# Nanobody variants against a Chloroflexota glutaredoxin domain-containing protein

An arginine near the target's N terminus offered a binder a positive charge, hydrogen-bond donors and a long stem to pack against. The target was a glutaredoxin domain-containing protein from Chloroflexota, and the binder was a nanobody. All structures and binding outcomes were computed, not measured.

Target sequence: MKVREKLVLYTHPNCDYSPMKKNELDNDGIDYDEIDLSLLPQYWVEIEKICKGGRITPILINLDGSPEIGYQGIGSDFS

Starting nanobody: QVQLQESGGGLVQAGGSLRLSCAASGRTDDLLTMGWFRQAPGKEREFVAAVDLFLRSTYNADSVKGRFTISRDNAKNTVSLQMNSLKPEDTAVYYCAASPSIYYSEESFEYWGQGTQVTVSS

A model of the two together, with the target as the first chain:
Amino acid sequence: MKVREKLVLYTHPNCDYSPMKKNELDNDGIDYDEIDLSLLPQYWVEIEKICKGGRITPILINLDGSPEIGYQGIGSDFS
Amino acid sequence: QVQLQESGGGLVQAGGSLRLSCAASGRTDDLLTMGWFRQAPGKEREFVAAVDLFLRSTYNADSVKGRFTISRDNAKNTVSLQMNSLKPEDTAVYYCAASPSIYYSEESFEYWGQGTQVTVSS
């Protein structure tokens, strides 16, 4: 059984779409753990797995582990 | 390629406390998560607690919430499980586990220790 207690949101300060996704989640009252990839670069390997080698933000991880890539399908590429 | 070494198990009276420790060695650079599982005789192995090694968020199974605390020690790739208010039903072999992913499911954990016995007497 895959388990996360909160949703996980991967962000980057140089990504304009990351704050847009944060605002969407905050406005909907959704609780999440933020992983700022500029502060916690160890987690880029998870992004690369999801993006098949790419580095795209934002990415939201649901409680069941399924990823939502980008804000409305659009993100910033850090490859 | 990753070795996990548990310590701290033993016999304790109900209501007592124990602290388990787990040290990871070897090729630990890719690890993102460490945690504890337990298996009582005749039962399936069950999740106890996990910690995100860099984010430091923790998760506890409902059966131990409020009594057990997982933490990452100052030493790199070492985690501890503080077990308070122990009950006979906590009696089990406790396994340390480590994962290169953020997921807490048993199948996401690639590396496992040998286990340490915790016995809680009435």

Numbering is sequential along each chain. In the starting design, which served as the first lead, binder D52 formed a salt bridge with the arginine, target R4.

## 1. Y59L/S101G/Y103A/Y104L

Binder Y59, in CDR2, packed against target E5. In CDR3, S101 grazed target E46, Y103 lay against I61 and G65, and Y104 hydrogen-bonded to V3 and R4. For Y59L/S101G/Y103A/Y104L, the predicted binding verdict was strongly unfavorable. No reliable pose emerged. Removing so much aromatic surface may have been costly, but no single change could be blamed.

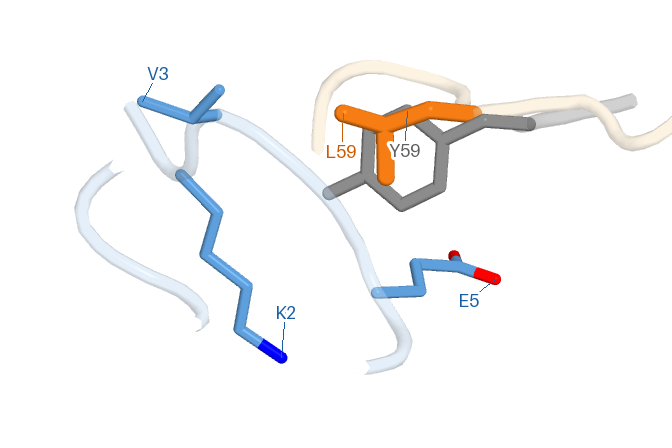
Y59L near target K2, V3 and E5, with the old side chain gray, the new one orange and target residues blue. Dashes in these pictures mark polar contacts in a single prediction; only those that persist from model to model count as bonds in the text.

## 2. F54P

Binder F54, in CDR2, rested on the target's helical Q42 and Y43. The F54P change seemed to help predicted binding, and it became the current lead. Proline kept both contacts, and its ring may have stiffened the loop while still supplying a nonpolar surface.

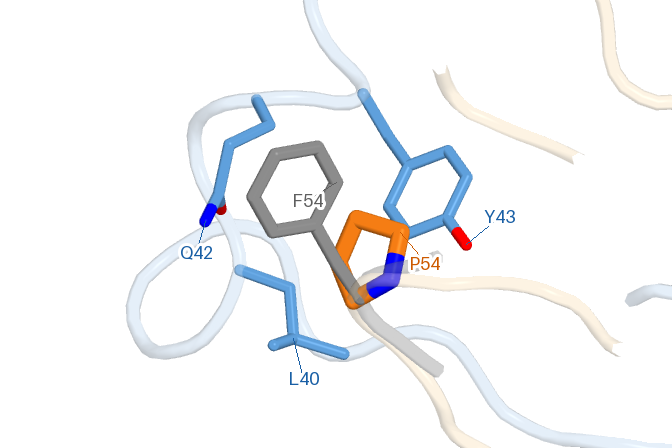
F54P beside target L40, Q42 and Y43.

## 3. L55I

Binder L55, in CDR2, touched target D33, I35, L40 and Y43, with a backbone hydrogen bond to Y43. With L55I installed, the binder was predicted to be inferior, and the lead stood. Isoleucine retained only D33 and I35, and binder Y103 lost target V3. Branching nearer the backbone apparently limited its reach in this loop.

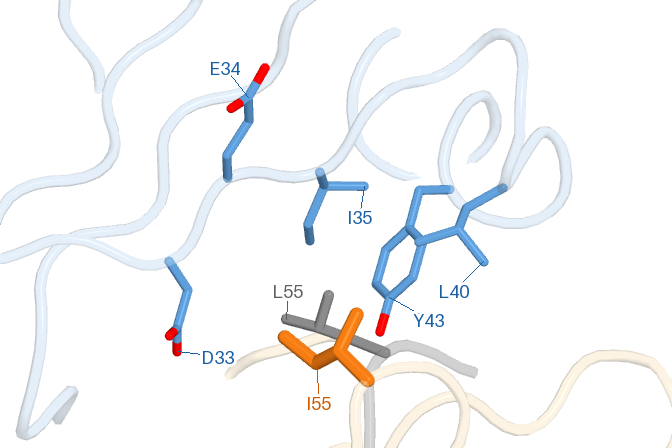
L55I with target D33, I35, L40 and Y43.

## 4. Y59F

In the current lead, binder Y59 hydrogen-bonded to target R4 and D33 and packed against R4, E5 and K6. Y59F gave about the same computed binding and was not kept. Phenylalanine, lacking the hydroxyl, touched only E5, suggesting that those hydrogen bonds contributed little here.

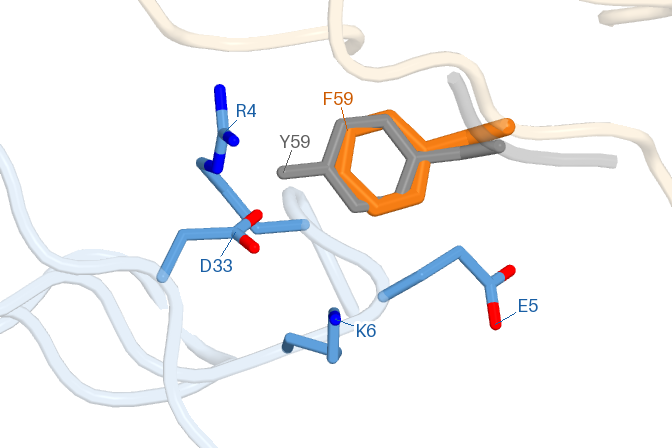
Y59F among target R4, E5, K6 and D33.

## 5. S105R

Binder S105, in CDR3, made only glancing contact with target V3. The S105R variant looked roughly equivalent in the prediction, leaving the lead unchanged. Arginine packed against V3 but found no salt bridge, and the extra contact was probably too peripheral to matter.

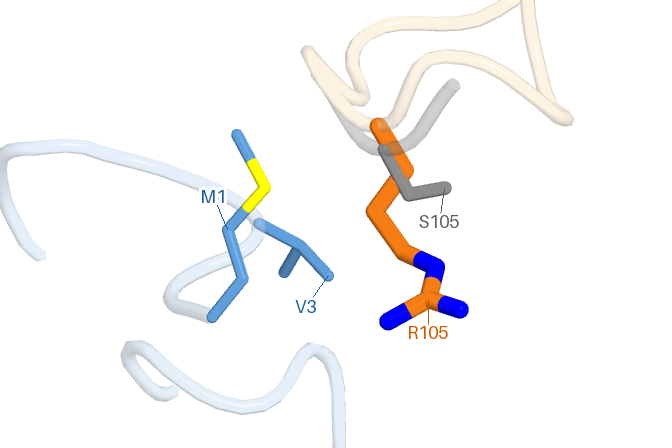
S105R near target M1 and V3.

## 6. Y103N

Binder Y103 now lay against target V3 and G65. For Y103N, the computed verdict was sharply unfavorable, and it was discarded. The complex could not be modelled with confidence. A short polar amide was probably a poor cover for this largely nonpolar patch.

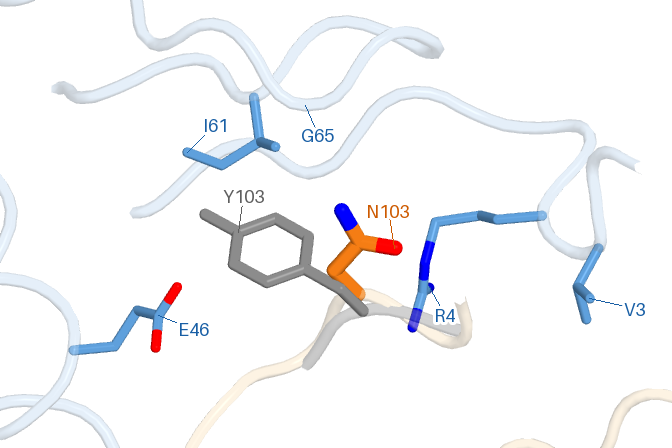
Y103N with target V3, I61 and G65.

## 7. Y104W

Binder Y104 packed against target V3 and R4, hydrogen-bonded to R4 and paired its backbone with that of V3. The Y104W change seemed to hurt predicted binding severely and was rejected. No dependable pose was found. Tryptophan lacks the hydroxyl, and its wider ring may not have fitted beside R4.

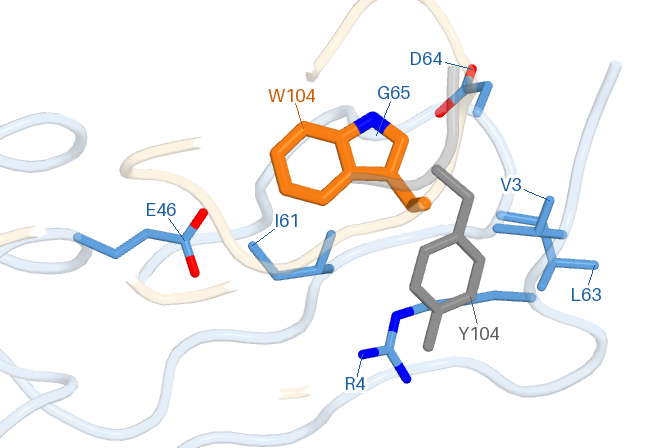
Y104W near target V3, R4, L63 and G65.

## 8. P54A

Binder P54 sat against target Q42 and Y43. With P54A installed, the binder was expected to be far inferior, so proline stayed. Alanine touched only Y43, and neighboring binder L55 lost its packing on target L40 and Y43. A methyl group probably offered too little surface to support this part of the interface.

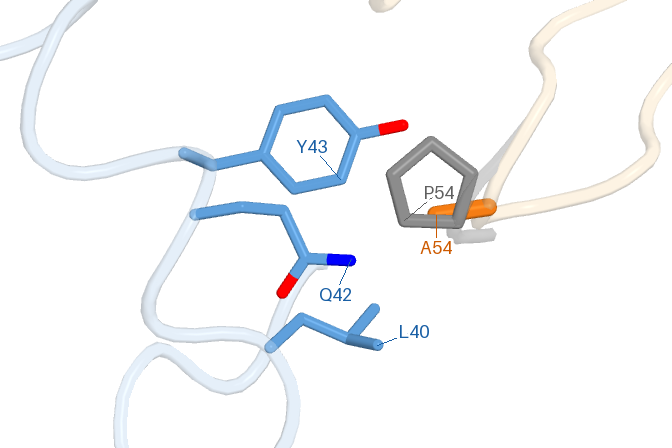
P54A beside target L40, Q42 and Y43.

## 9. Y103G

This variant removed the side chain of binder Y103, which covered target V3 and G65. Y103G gave a much worse predicted binder and was dropped. The pose was again uncertain. Glycine presumably left the patch bare and may also have loosened CDR3.

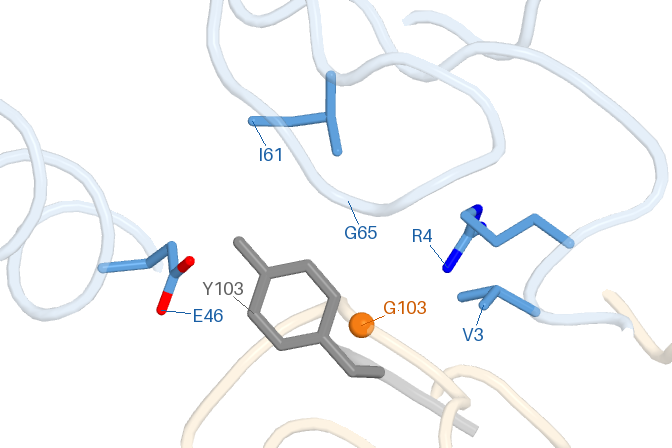
Y103G with target V3, I61 and G65.

## 10. S101M

Binder S101 lay at the edge of contact with target E46. The S101M variant looked like a large step backward in the prediction and was set aside. It yielded no trustworthy pose, and the faint original contact did not explain the loss. Methionine may have crowded the loop.

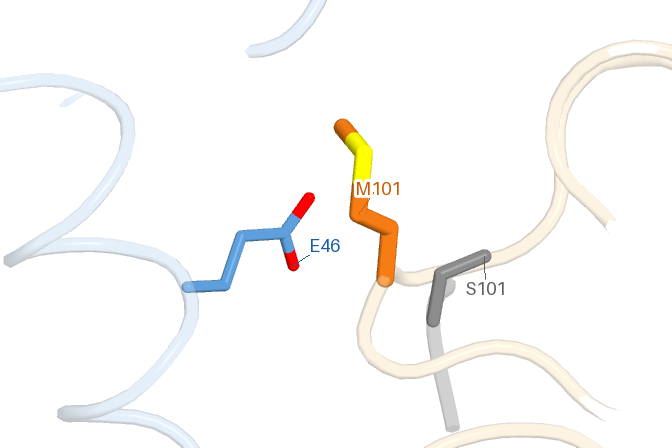
S101M near target E46.

## 11. T33S/P54Y/P100T/Y103I

Binder T33, in CDR1, had no steady target contact, while P54 rested on target Q42 and Y43. In CDR3, P100 brushed target E46 and K49, and Y103 covered V3 and G65. For T33S/P54Y/P100T/Y103I, the predicted verdict was favorable, and all four changes entered the current lead.

S33 also made no steady contact, and Y54 kept target Q42 and Y43. T100 hydrogen-bonded to target K49 through both backbone and side chain, while I103 packed against I61 and G65. Elsewhere, binder L32 exchanged target E46 for V45, and Y59 gained packing and a hydrogen bond with target K2. Binder L55 lost target D33, and binder D52 no longer lay near that like charge. Several of these shifts could have helped, but none was isolated.

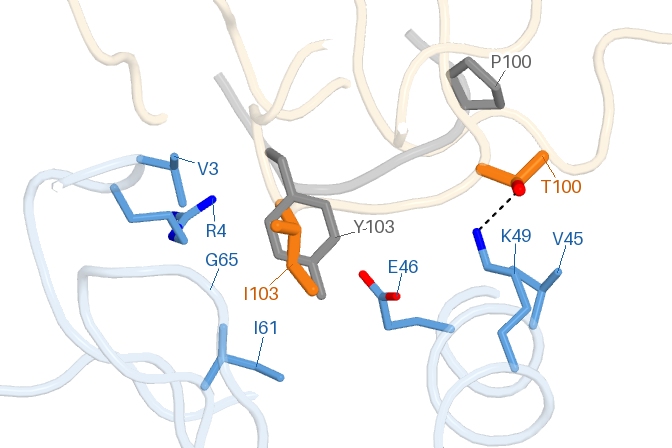
Y103I and P100T with target E46, K49, I61 and G65.

## 12. I103H

Binder I103 packed against target I61 and G65. The I103H change seemed to hurt computed binding greatly, and isoleucine was retained. Histidine touched V3 instead. Binder Y59 lost target K2 and E5 while bonding to R4, and L55 regained L40 and Y43. As with asparagine, the side chain was probably too polar for the patch.

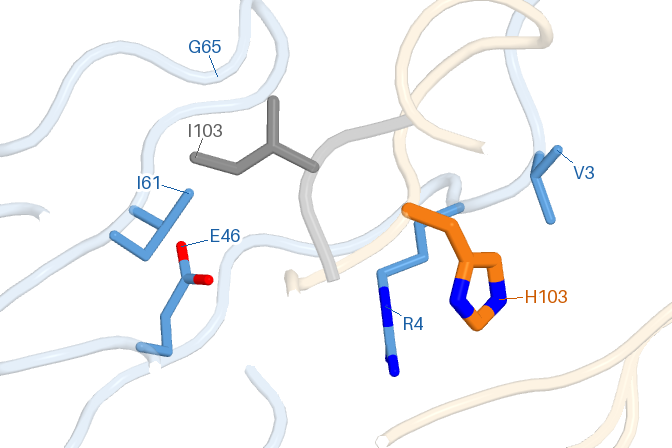
I103H with target V3, I61 and G65.

## 13. Y104N

Binder Y104 lay along target V3 and R4 and hydrogen-bonded to R4. With Y104N installed, the binder was predicted to be inferior, and the lead held. N104 formed hydrogen bonds to the backbone of target V3, L63 and G65 but left R4. Binder F47 and L55 gained contacts, while L32 and Y59 lost some. The new bonds apparently could not replace tyrosine's fit against the arginine.

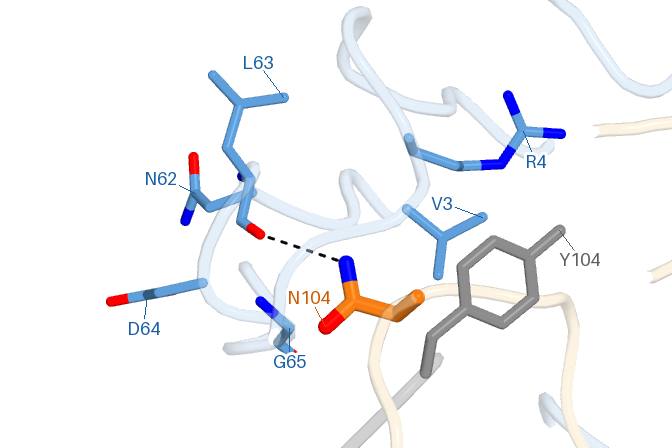
Y104N among target V3, R4, L63 and G65.

## 14. Y54N

Binder Y54 packed against target Q42 and Y43. Y54N gave a worse predicted binder and was not adopted. Asparagine kept both contacts and added a hydrogen bond to Q42. Together with the alanine result, this suggested that the position benefited from a ring's nonpolar surface, whether aromatic or proline.

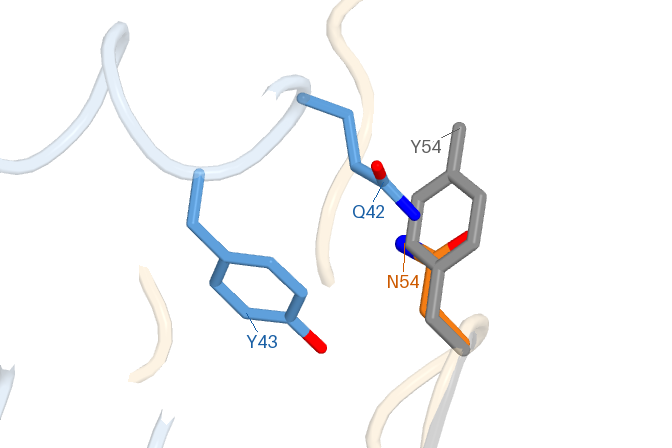
Y54N beside target Q42 and Y43.

## 15. L55I

In the current lead, binder L55 packed only against target I35. The L55I variant looked like an improvement in the prediction and became the lead. Isoleucine kept I35, binder S57 gained a hydrogen bond to target D33, and binder I103 lost target I61. Unlike in variant 3, leucine had no L40 or Y43 contacts to forfeit, which may explain the reversal.

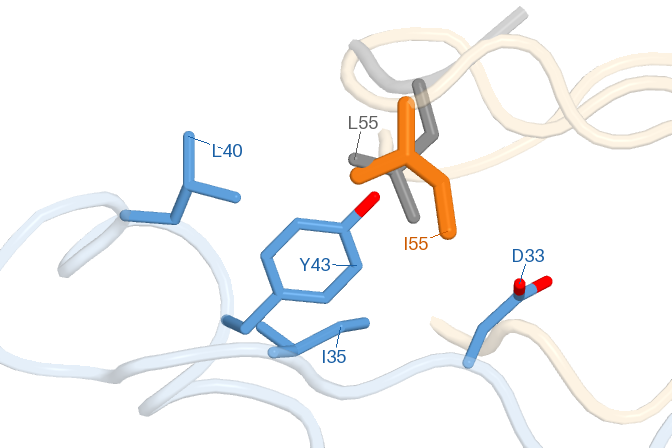
L55I with target D33, I35, L40 and Y43.

## 16. I102W

Binder I102, in CDR3, nestled among target R4, V8, Y10 and Y43, with backbone hydrogen bonds to R4 and E46. For I102W, the predicted verdict was heavily unfavorable, and the lead remained. No convincing pose was obtained. Tryptophan was probably too large for this enclosed site.

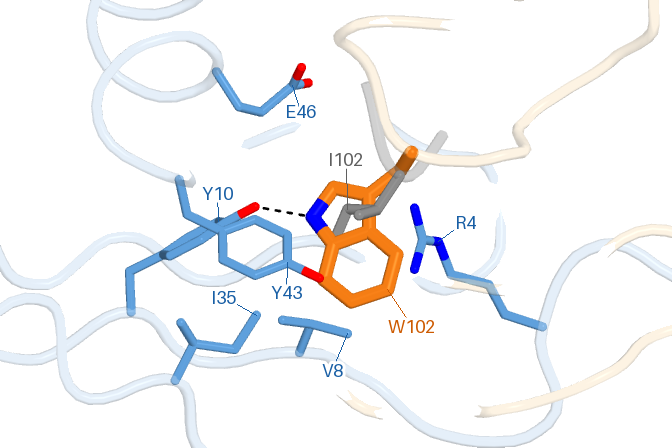
I102W among target R4, V8, Y10, Y43 and E46.

## 17. L32F

Binder L32, in CDR1, packed against target Q42, Y43 and V45. The L32F change seemed to hurt modelled binding badly and was rejected. Phenylalanine added E46, but the pose shifted. Binder Y59 traded target K2 and E5 for hydrogen bonds to R4 and D33, and binder F47 met target V3. The larger ring may have levered the nanobody out of position.

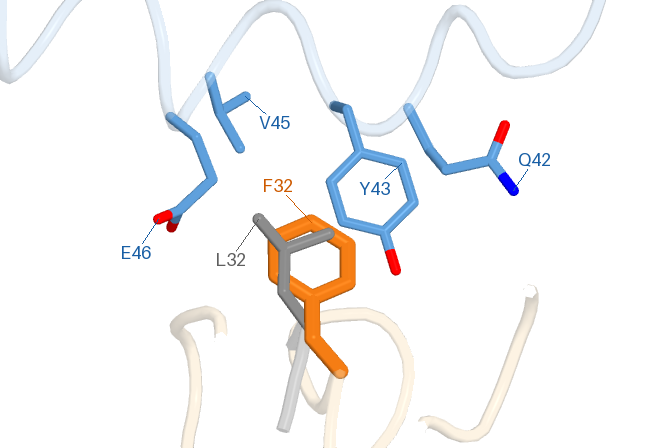
L32F against target Q42, Y43, V45 and E46.

## The final design and what the target favored

Variant 15 was the best design overall, carrying T33S/F54Y/L55I/P100T/Y103I relative to the start. It was predicted to bind far better than the starting nanobody, with a confidently modelled interface.

Final nanobody: QVQLQESGGGLVQAGGSLRLSCAASGRTDDLLSMGWFRQAPGKEREFVAAVDLYIRSTYNADSVKGRFTISRDNAKNTVSLQMNSLKPEDTAVYYCAASTSIIYSEESFEYWGQGTQVTVSS

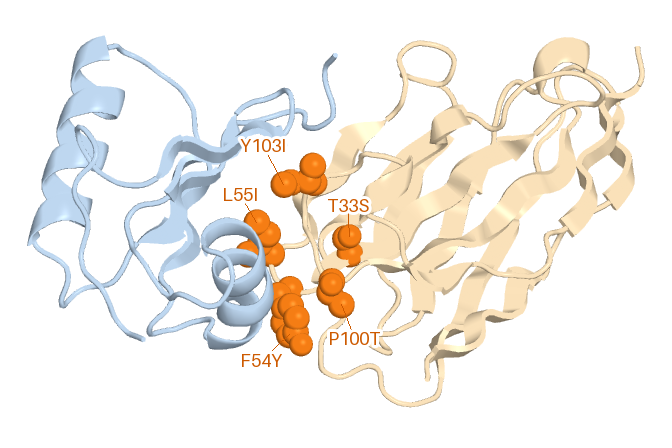
The final complex, with the target pale blue, the binder pale orange and side chains that differ from the start as orange spheres.

The predictions favored a binder that surrounded target R4 with an acid at 52, a compact hydrophobic residue at 102 and tyrosine at 104. Against the target's Q42–Y43 helix, they favored leucine at binder 32 and a ring at 54. Binder 103 needed a substantial hydrophobic side chain near target G65, and the choice between leucine and isoleucine at 55, facing target I35, depended on the surrounding design.

Polar contacts completed the modelled interface: binder S57, Y59, T100 and S101 hydrogen-bonded to target D33, K2, K49 and E46, respectively, and framework K65 paired with target E5. Their individual value was not established. The predictions argued against added bulk at binder 32, 101, 102 and 104, against alanine or glycine where a larger residue packed, and against trading packing for small polar groups at 54, 103 and 104, even when new hydrogen bonds formed.